Designing a Nanobody Against a Putative Quinol Monooxygenase

A surface built from helices and strands poses a double chemical problem: its greasy side chains need shielding from water, while its charges and exposed backbone need polar partners. The target here was such a surface on a putative quinol monooxygenase from Alphaproteobacteria, and the binder was a nanobody. All structures and binding changes below were predicted by computation, and none was measured.

Target sequence: MVSLMAIIRCKPGSVETVLGALLAVGDYVKAHEAGTLDYVVIRSTDDPSILITQERFADAAAMTAHNDGDGSKAFFSATIGLLGEVTVHVGDVVNAVSAKR

Starting nanobody: QVQLVESGGGLVQAGDSLRLSCAASGRPLDNYVIAWFRQAPGKEREFVAAIFWSDGDTYYADSVRGRFTISKDNAKNTVNLRMNSLKSEDTAIYYCAAWEPFWTGNTTRKSGQYYWGQGTQVTVSS

Predicted structure:
Amino acid sequence: MVSLMAIIRCKPGSVETVLGALLAVGDYVKAHEAGTLDYVVIRSTDDPSILITQERFADAAAMTAHNDGDGSKAFFSATIGLLGEVTVHVGDVVNAVSAKR
Amino acid sequence: QVQLVESGGGLVQAGDSLRLSCAASGRPLDNYVIAWFRQAPGKEREFVAAIFWSDGDTYYADSVRGRFTISKDNAKNTVNLRMNSLKSEDTAIYYCAAWEPFWTGNTTRKSGQYYWGQGTQVTVSS
């Protein structure tokens, strides 16, 4: 399993539009991307201009299909000129533990 | 690093057509998005059109949709903007820009950065 985290700094006044675009990606993932196992959108509490995604894929091919797919292209179209610095980290899942409470 | 050189700007009359060209060099464009932006005096730079180098998918600002056409030439490593039915509102410096999508999974990239050309002036007189 492959994980991707993106930390997205939105330009001033653009955070709600970028958030909406990220949520639309989530809708596309739900409808079309069986290989995208998790897609989590996070608003930073410390800096409201920062949005974060945490994504998990069955394998590298599933991640490539997500990244090259129509959902991701629609995100580009919706956010042209609205993004500042973006940091991306990709890694293999070493361990995952969930508390069932 | 990607280097971009624009050409084709000039003075034209309203209703005329003009073709801008952007020559790219320095790196393969495989996953790049090549875009045109414009900046009128006293305004912020605004998006005009974009093309995905990989498959040729195109996107347009509403203000130019149906009048402007973006295209690429793989052999010449260029992107073109054909501007039809020009209006005085289209007067601006037009910039070619290259952008590598952050979602390609390359953690060594500083995503969100555009590589900019020097710009070419388009002036539309009435």
């Amino acid at each position: 399993m492959v994980s991707l985290m993106a930390i997205i700094r939105c330009k001033p006044g653009s955070v709600e539009t970028v958030l909406g675009a990220l949520l639309a990606v989530g809708d596309y993932v739900k409808a079309h991307e069986a290989g995208t196992l998790d897609y989590v959108v996070i608003r930073s509490t410390d800096d409201p201009s920062i949005l974060i995604t945490q994504e998990r894929f069955a394998d590298a091919a599933a991640m490539t299909a997500h990244n090259d797919g129509d959902g991701s292209k629609a995100f580009f179209s919706a956010t042209i000129g609205l993004l500042g610095e973006v940091t991306v980290h990709v890694g293999d899942v070493v361990n995952a533990v969930s508390a069932k409470r | 690093q990607v280097q971009l050189v624009e050409s084709g700007g000039g003075l034209v009359q309203a209703g005329d057509s003009l073709r801008l060209s952007c020559a790219a060099s320095g790196r393969p464009l495989d996953n790049y998005v090549i875009a045109w932006f414009r900046q009128a005096p006293g305004k912020e730079r605004e998006f005009v059109a974009a093309i995905f180098w990989s498959d040729g998918d195109t996107y347009y600002a509403d203000s130019v949709r149906g009048r402007f056409t973006i295209s690429k030439d793989n052999a010449k490593n260029t992107v073109n903007l054909r501007m039809n039915s020009l209006k005085s509102e289209d007067t601006a410096i037009y910039y070619c820009a290259a952008w590598e999508p952050f979602w390609t999974g390359n953690t060594t990239r500083k995503s969100g950065q555009y590589y900019w050309g020097q710009g070419t002036q388009v002036t539309v007189s009435s």

Residues are numbered sequentially along each chain, not by an antibody scheme. At the outset, the binder's CDR1, CDR2 and framework covered a target helix and adjoining loop, from Lys73 to Ile80, while CDR3 reached the target strand carrying Val86 and Val88. Each mutant was made from the current lead, initially the starting nanobody, and compared with it. Swapped residues always belong to the binder, and the residues they touch to the target.

1. Val33Ile/Phe52Tyr altered two residues lying against target Phe76, with Phe52 also touching Lys73. Predicted affinity was essentially unchanged, and the swaps were set aside. Ile33 still met Phe76, while Tyr52 left it and hydrogen-bonded to the Lys73 backbone, perhaps an even trade.

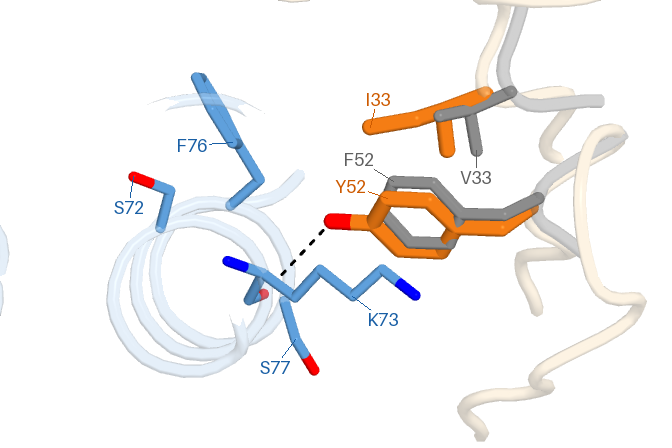
Phe52Tyr and Val33Ile near target Lys73 and Phe76, with old side chains gray, new ones orange and target residues blue. Here and below, any dashes link polar atoms that lie close in one sampled model; only those that persist from model to model count as bonds in the text.

2. Phe102Tyr/Ser111His changed a ring nestled among target Phe75, Leu83, Val86 and Val88, and a serine paired backbone to backbone with Val86. The calculation had no real preference, so the lead stood. Tyr102 occupied much the same hollow, exchanging Leu83 for Ala6 and Ile8. His111 kept the backbone bond, which requires no particular side chain.

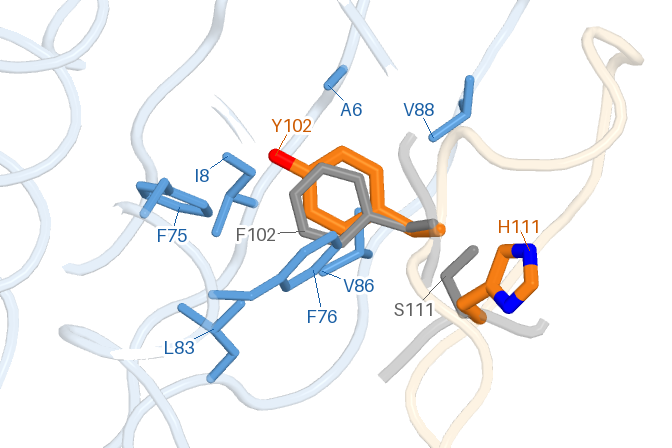
Phe102Tyr and Ser111His with target Ala6, Ile8, Phe75, Leu83, Val86 and Val88.

3. Phe52Asn/Thr107Ser removed the ring on target Lys73 and Phe76 and trimmed a threonine that grazed Val88, His89 and Val90. The mutant was expected to bind about as well and was not kept. Asn52 found no stable partner and binder Asp55 lost its salt bridge to Lys73, but a new backbone bond from binder Gly112 to Val86 may have compensated.

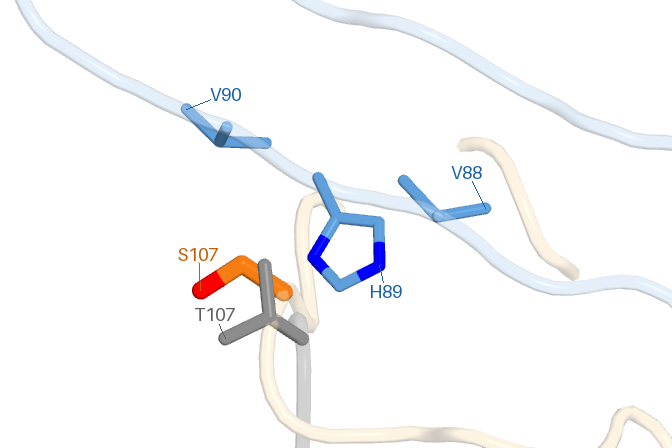
Thr107Ser beside target Val88, His89 and Val90.

4. Tyr59Gly/Trp103Ala/Thr107Met replaced a tyrosine on target Ser77, the lightly engaged Thr107, and a tryptophan that hydrogen-bonded to Asn67 and lay against Ser72, Phe75 and Phe76. Predicted affinity fell, and the mutant was dropped. It could not be placed reliably on the target. Losing two large rings is a plausible cause, though no swap was isolated.

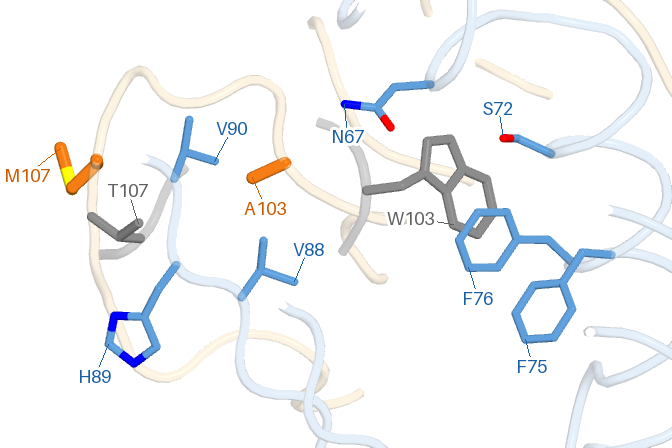
Trp103Ala and Thr107Met with target Asn67, Phe75, Phe76 and Val88.

5. Thr108Asp put a charge on a CDR3 residue with no lasting target contact. Predicted binding held level, and the lead stayed. The aspartate also lacked a partner, probably leaving its charge comfortably in water.

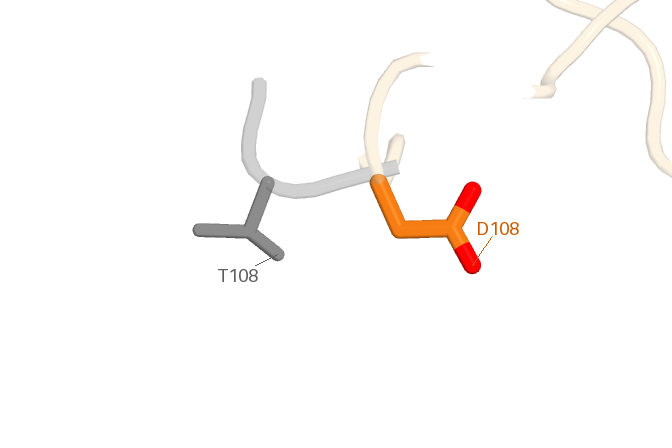
Thr108Asp, with no target residue near enough to draw.

6. Thr107Val exchanged a hydroxyl for a methyl on the residue skimming target Val88, His89 and Val90. The calculation was indifferent, and the swap was not adopted. Val107 settled against Val88, but this small nonpolar contact apparently added little.

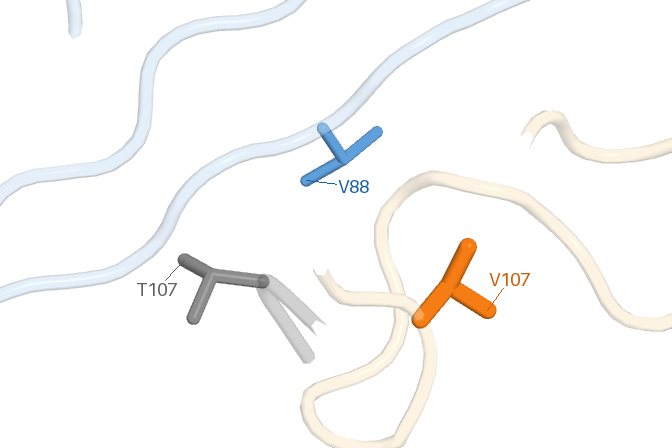
Thr107Val beside target Val88, with the old binder laid onto the new pose.

7. Ser111Val/Gly112Asn/Gln113Val rewrote a CDR3 stretch in which Ser111 bonded to the target Val86 backbone, Gly112 brushed Gly84 and Gln113 had no regular partner. This mutant was expected to be a stronger binder and became the current lead. Val111 kept the bond and also leaned on Val86, Asn112 touched Leu83 and Val86 and hydrogen-bonded to the Gly84 backbone, and Val113 met Glu85. Together they probably fitted the strand more closely, helped by valine's preference for an extended backbone.

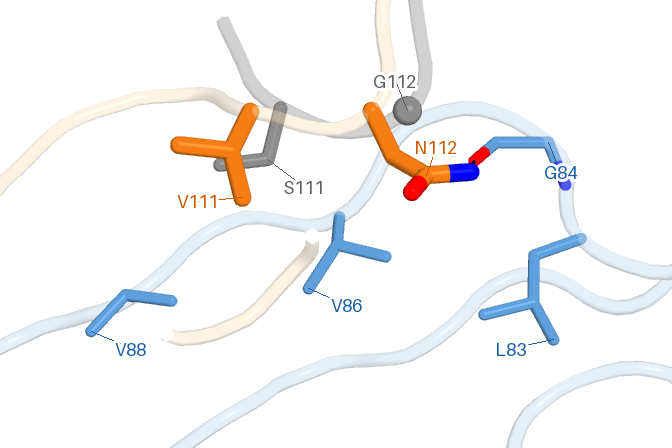
Ser111Val and Gly112Asn with target Leu83, Gly84, Val86 and Val88.

8. Phe102Pro/Thr108Asp replaced the ring now among target Ala6, Ile8, Phe75, Val86 and Val88, and a threonine now touching His89. Predicted affinity rose, and both swaps were carried forward. The binder shifted: Pro102 lay on Phe76, Asp108 only skimmed Val86 and Thr87, and binder Val33 moved from Phe76 to Ile80. Proline may have stiffened CDR3 in a useful shape. Thr108Asp had been neutral alone, but in another sequence and pose, so its share remained uncertain.

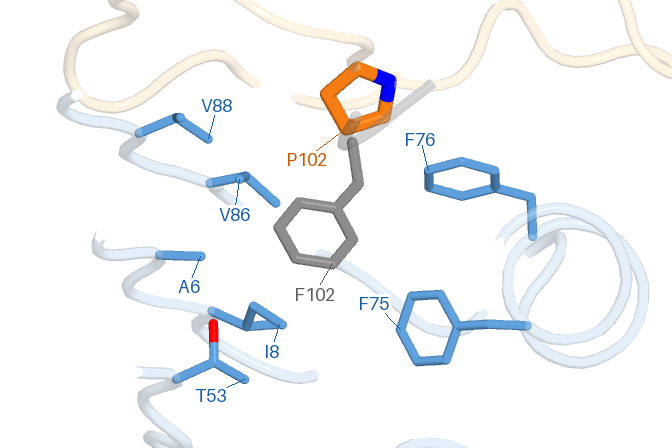
Phe102Pro with target Ala6, Ile8, Phe75, Phe76, Val86 and Val88.

9. Pro102Ser/Asn106Glu changed the proline on target Phe76 and an asparagine hydrogen-bonded to the Val90 backbone. The calculation disfavored the pair, which was discarded. Neither new residue held a contact, and binder Val33 slid back to Phe76. Serine may have loosened the loop, or glutamate may have been too long for the backbone bond.

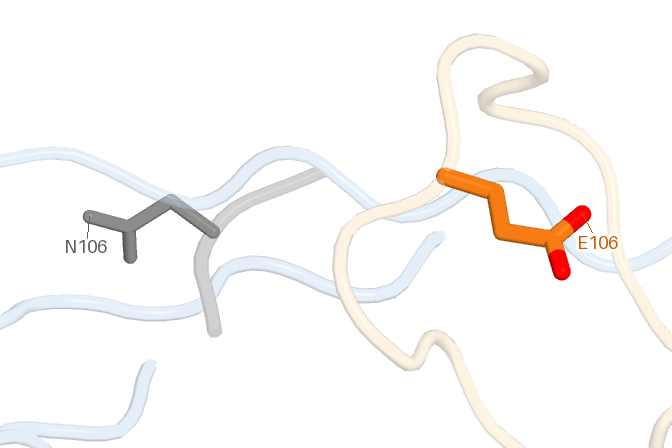
Asn106Glu, with the old binder laid onto the new pose and no target residue near enough to draw.

10. Asp55Glu/Pro101Leu/Tyr114Met altered a salt bridge to target Lys73, a proline on Phe76, and a tyrosine that touched Lys11, Ile80, Gly81 and Leu83 and bonded to the Leu83 backbone. The mutant was expected to be a much weaker binder and was rejected. In a shifted pose, Glu55 touched Lys73 without the salt bridge, Leu101 stayed on Phe76, and Met114 lost hold of the target. Any of the three could have contributed.

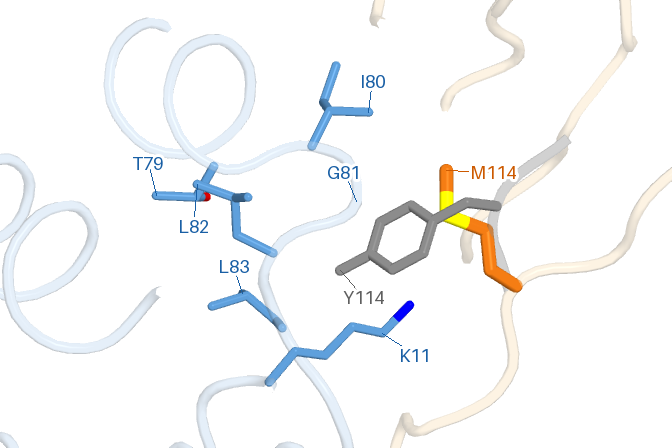
Tyr114Met with target Lys11, Ile80, Gly81 and Leu83.

11. Ala35Asp/Phe52Ile/Gly105Glu involved an alanine at the edge of target Ile80, the ring on Lys73, and a glycine just reaching Val88 and Val90. Predicted affinity fell sharply, and the lead was retained. No dependable pose emerged. Carboxylates are costly to bury beside nonpolar groups, which may have compounded the loss of the ring.

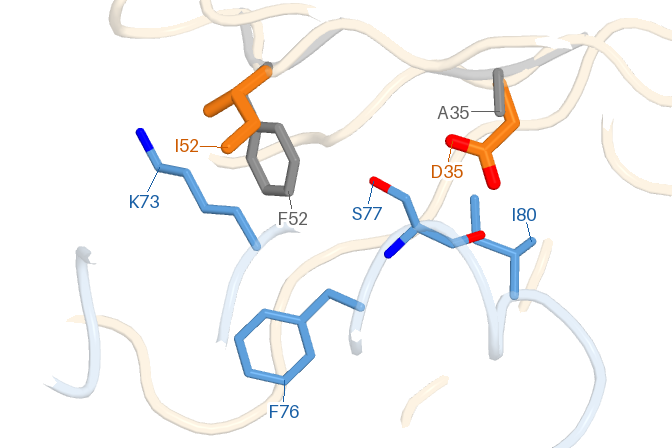
Phe52Ile and Ala35Asp near target Lys73, Phe76 and Ile80, with the mutant laid onto the lead's pose.

12. Phe52Ile/Thr107Leu/Arg109Ile replaced the ring on target Lys73 and two residues hydrogen-bonded along the strand, Thr107 to Val88 and Arg109 to Val86 and Thr87. The calculation disfavored this mutant, and it went no further. The binder moved, leaving Ile52 on Phe76, Leu107 on Val90 and Ile109 unengaged. The new greasy contacts apparently could not repay the lost strand pairing and Lys73 contact.

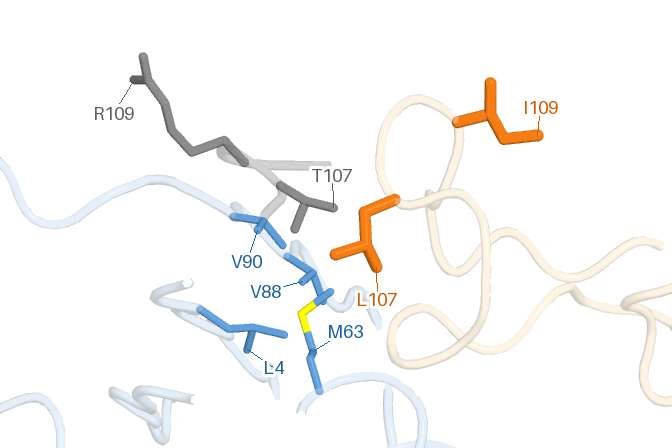
Thr107Leu and Arg109Ile near target Leu4, Met63, Val88 and Val90, with the old binder laid onto the new pose.

13. Asn106Asp turned the amide of a residue bonded to the target Val90 backbone into a carboxylate. Predicted affinity rose, making this mutant the current lead. Asp106 kept the bond and added contact with His89, while binder Pro102 reached Val86 and Trp103 reached Ala6 and Ile8. The short acid probably suited the neighboring histidine and helped seat the tryptophan in the hollow once occupied by Phe102.

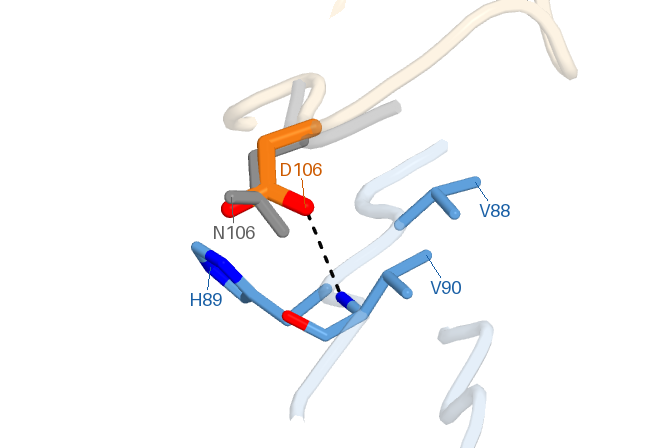
Asn106Asp with target Val88, His89 and Val90.

14. Pro101Ser replaced a proline resting on target Phe76. A much weaker binder was predicted, and the proline stayed. Ser101 still touched Phe76, so the local contact did not explain the size of the drop. Binder Val33 and Trp99 both lost Ile80, suggesting that proline had held the loop in shape for its neighbors.

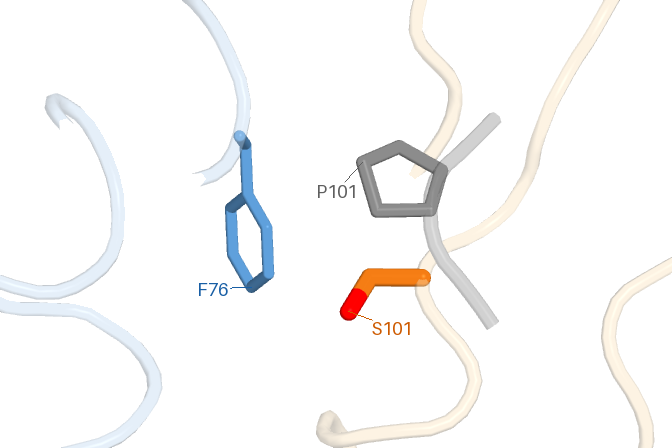
Pro101Ser against target Phe76.

15. Phe52Leu/Tyr59Ser/Val111Ala shrank the ring on target Lys73 and Phe76, a valine now on Glu85, and a tyrosine that hydrogen-bonded to Asp70 and lay along Lys73 and Ala74. The calculation strongly disfavored the mutant, which was abandoned. Its position on the target was unresolved, perhaps because helix and strand contacts were stripped away together.

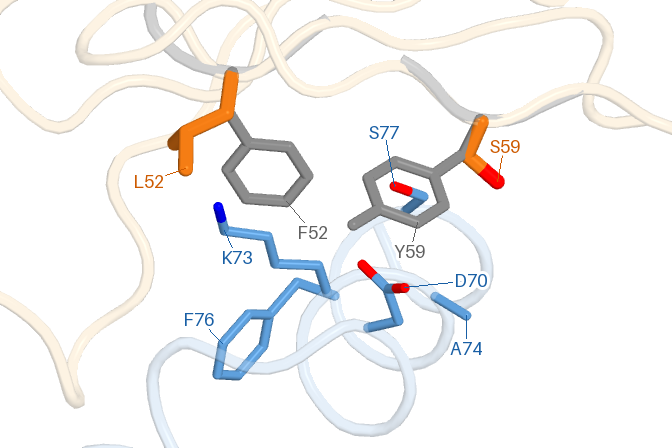
Tyr59Ser and Phe52Leu near target Asp70, Lys73, Ala74 and Phe76, with the mutant laid onto the lead's pose.

16. Phe52Arg/Asp106Gly changed the same ring and the aspartate holding target His89 and Val90. Predicted affinity dropped steeply, so neither swap was kept. In the altered pose Arg52 scarcely reached Phe76, and Gly106 had no consistent partner. Repulsion from Lys73 and the loss of a strand anchor were both plausible causes.

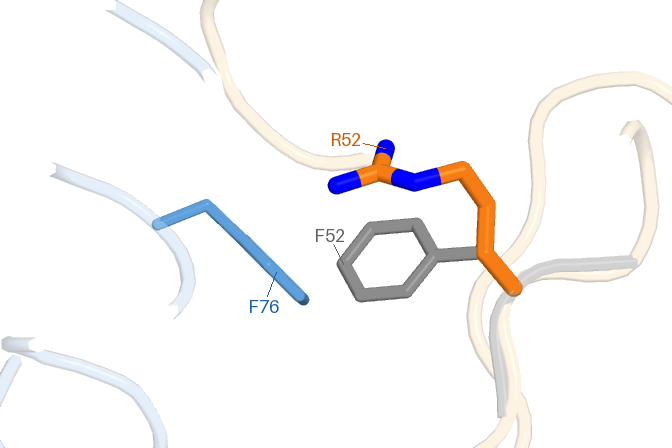
Phe52Arg near target Phe76, with the old binder laid onto the new pose.

17. Asp57Gln/Thr107Asn/Lys110Leu altered an aspartate that bridged to target Lys73 while close to the like-charged Asp70, and two residues paired with the backbone of Val88 and Val86, respectively. The mutant was expected to bind far more weakly and was discarded. No trustworthy pose was found. Any relief of repulsion was presumably outweighed by losing the salt bridge or disturbing the strand pairing.

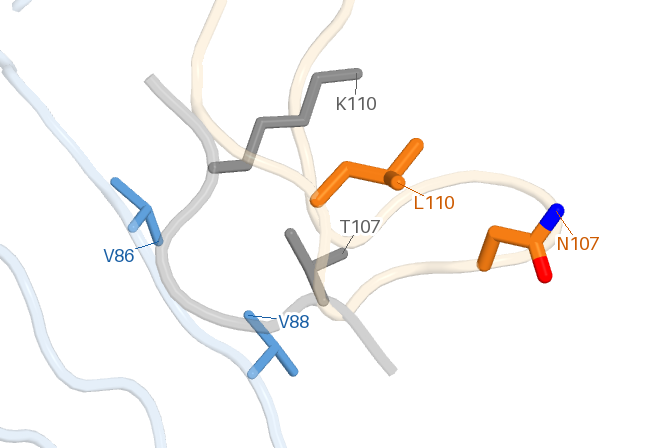
Lys110Leu and Thr107Asn with target Val86 and Val88.

18. Phe52Leu, on its own, replaced the ring spanning target Lys73 and Phe76. Predicted affinity fell, and phenylalanine was retained. Leu52 kept only Phe76, and the binder shifted, with its Val33 and Phe37 leaving Ile80. The flat ring seemed to support this lead's pose, although the starting pose had tolerated asparagine here alongside Thr107Ser.

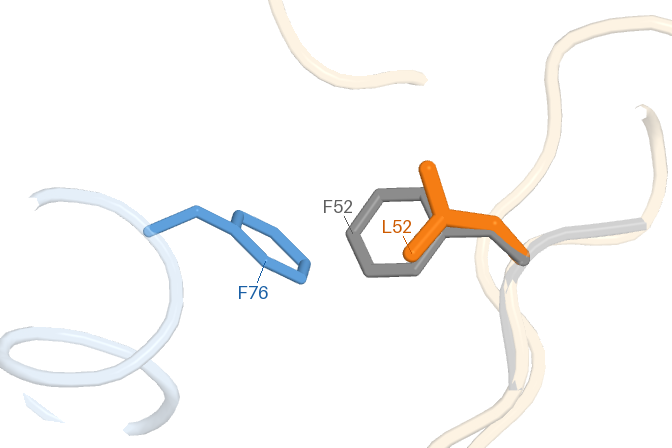
Phe52Leu near target Phe76, with the old binder laid onto the new pose.

19. Trp99Phe shortened a side chain stretching across target Phe76, Ile80 and Leu83. The calculation heavily disfavored it, and the lead stood. Phe99 kept Phe76 and Ile80 but missed Leu83, and the pose changed. The larger indole was probably needed to span this hydrophobic patch.

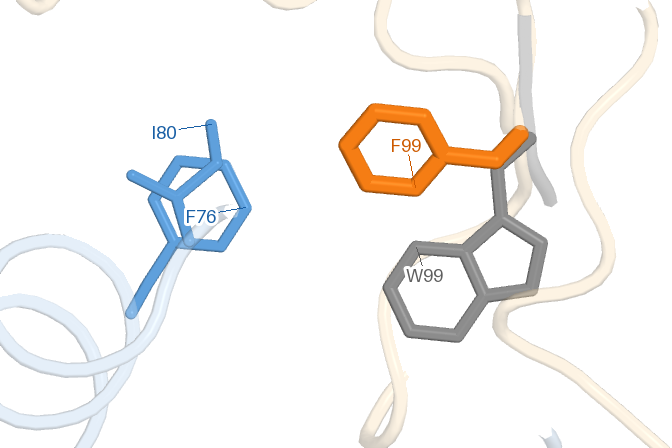
Trp99Phe near target Phe76 and Ile80, with the old binder laid onto the new pose.

The best design was therefore mutant 13, carrying Phe102Pro/Asn106Asp/Thr108Asp/Ser111Val/Gly112Asn/Gln113Val. It was expected to be a much stronger binder than the starting nanobody, though its modelled interface was only moderately certain.

Final nanobody: QVQLVESGGGLVQAGDSLRLSCAASGRPLDNYVIAWFRQAPGKEREFVAAIFWSDGDTYYADSVRGRFTISKDNAKNTVNLRMNSLKSEDTAIYYCAAWEPPWTGDTDRKVNVYYWGQGTQVTVSS

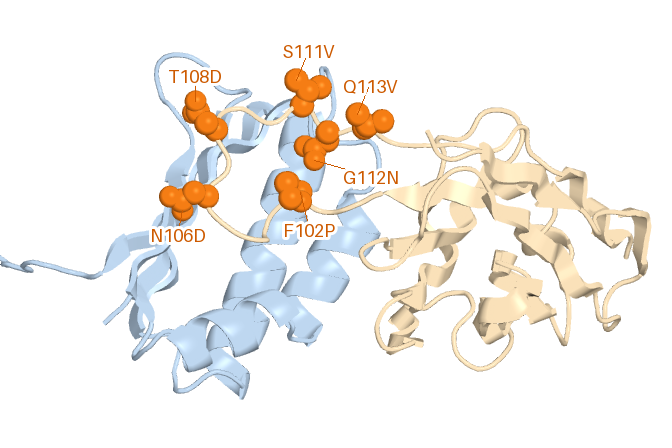
The whole final complex, with the target pale blue, the binder pale orange and side chains that differ from the start as orange spheres.

The predictions favored large aromatics over the target's hydrophobic core of contacts: binder Trp99 across Phe76, Ile80 and Leu83, Trp103 in the hollow lined by Ala6, Ile8, Phe75 and Val88, and Tyr114 on the Ile80 to Leu83 loop. They also favored proline at binder position 101 and, less certainly, at 102. Along the target helix, the preferred design placed the rings of Phe52 and Tyr59 against Lys73, with Asp55 and Asp57 meeting its charge. Along the target strand from Gly84 to Val90, it used backbone pairing through binder residues 107, 109, 110 and 112, a short acid at 106, and Val111 and Asn112 for a close fit.

In this pose, the calculation argued against shrinking Trp99 or Phe52 and against putting serine in place of Pro101. Evidence from combined swaps also cautioned against removing the other rings or the salt bridges, placing acids beside nonpolar patches, and trading strand hydrogen bonds for hydrophobic bulk.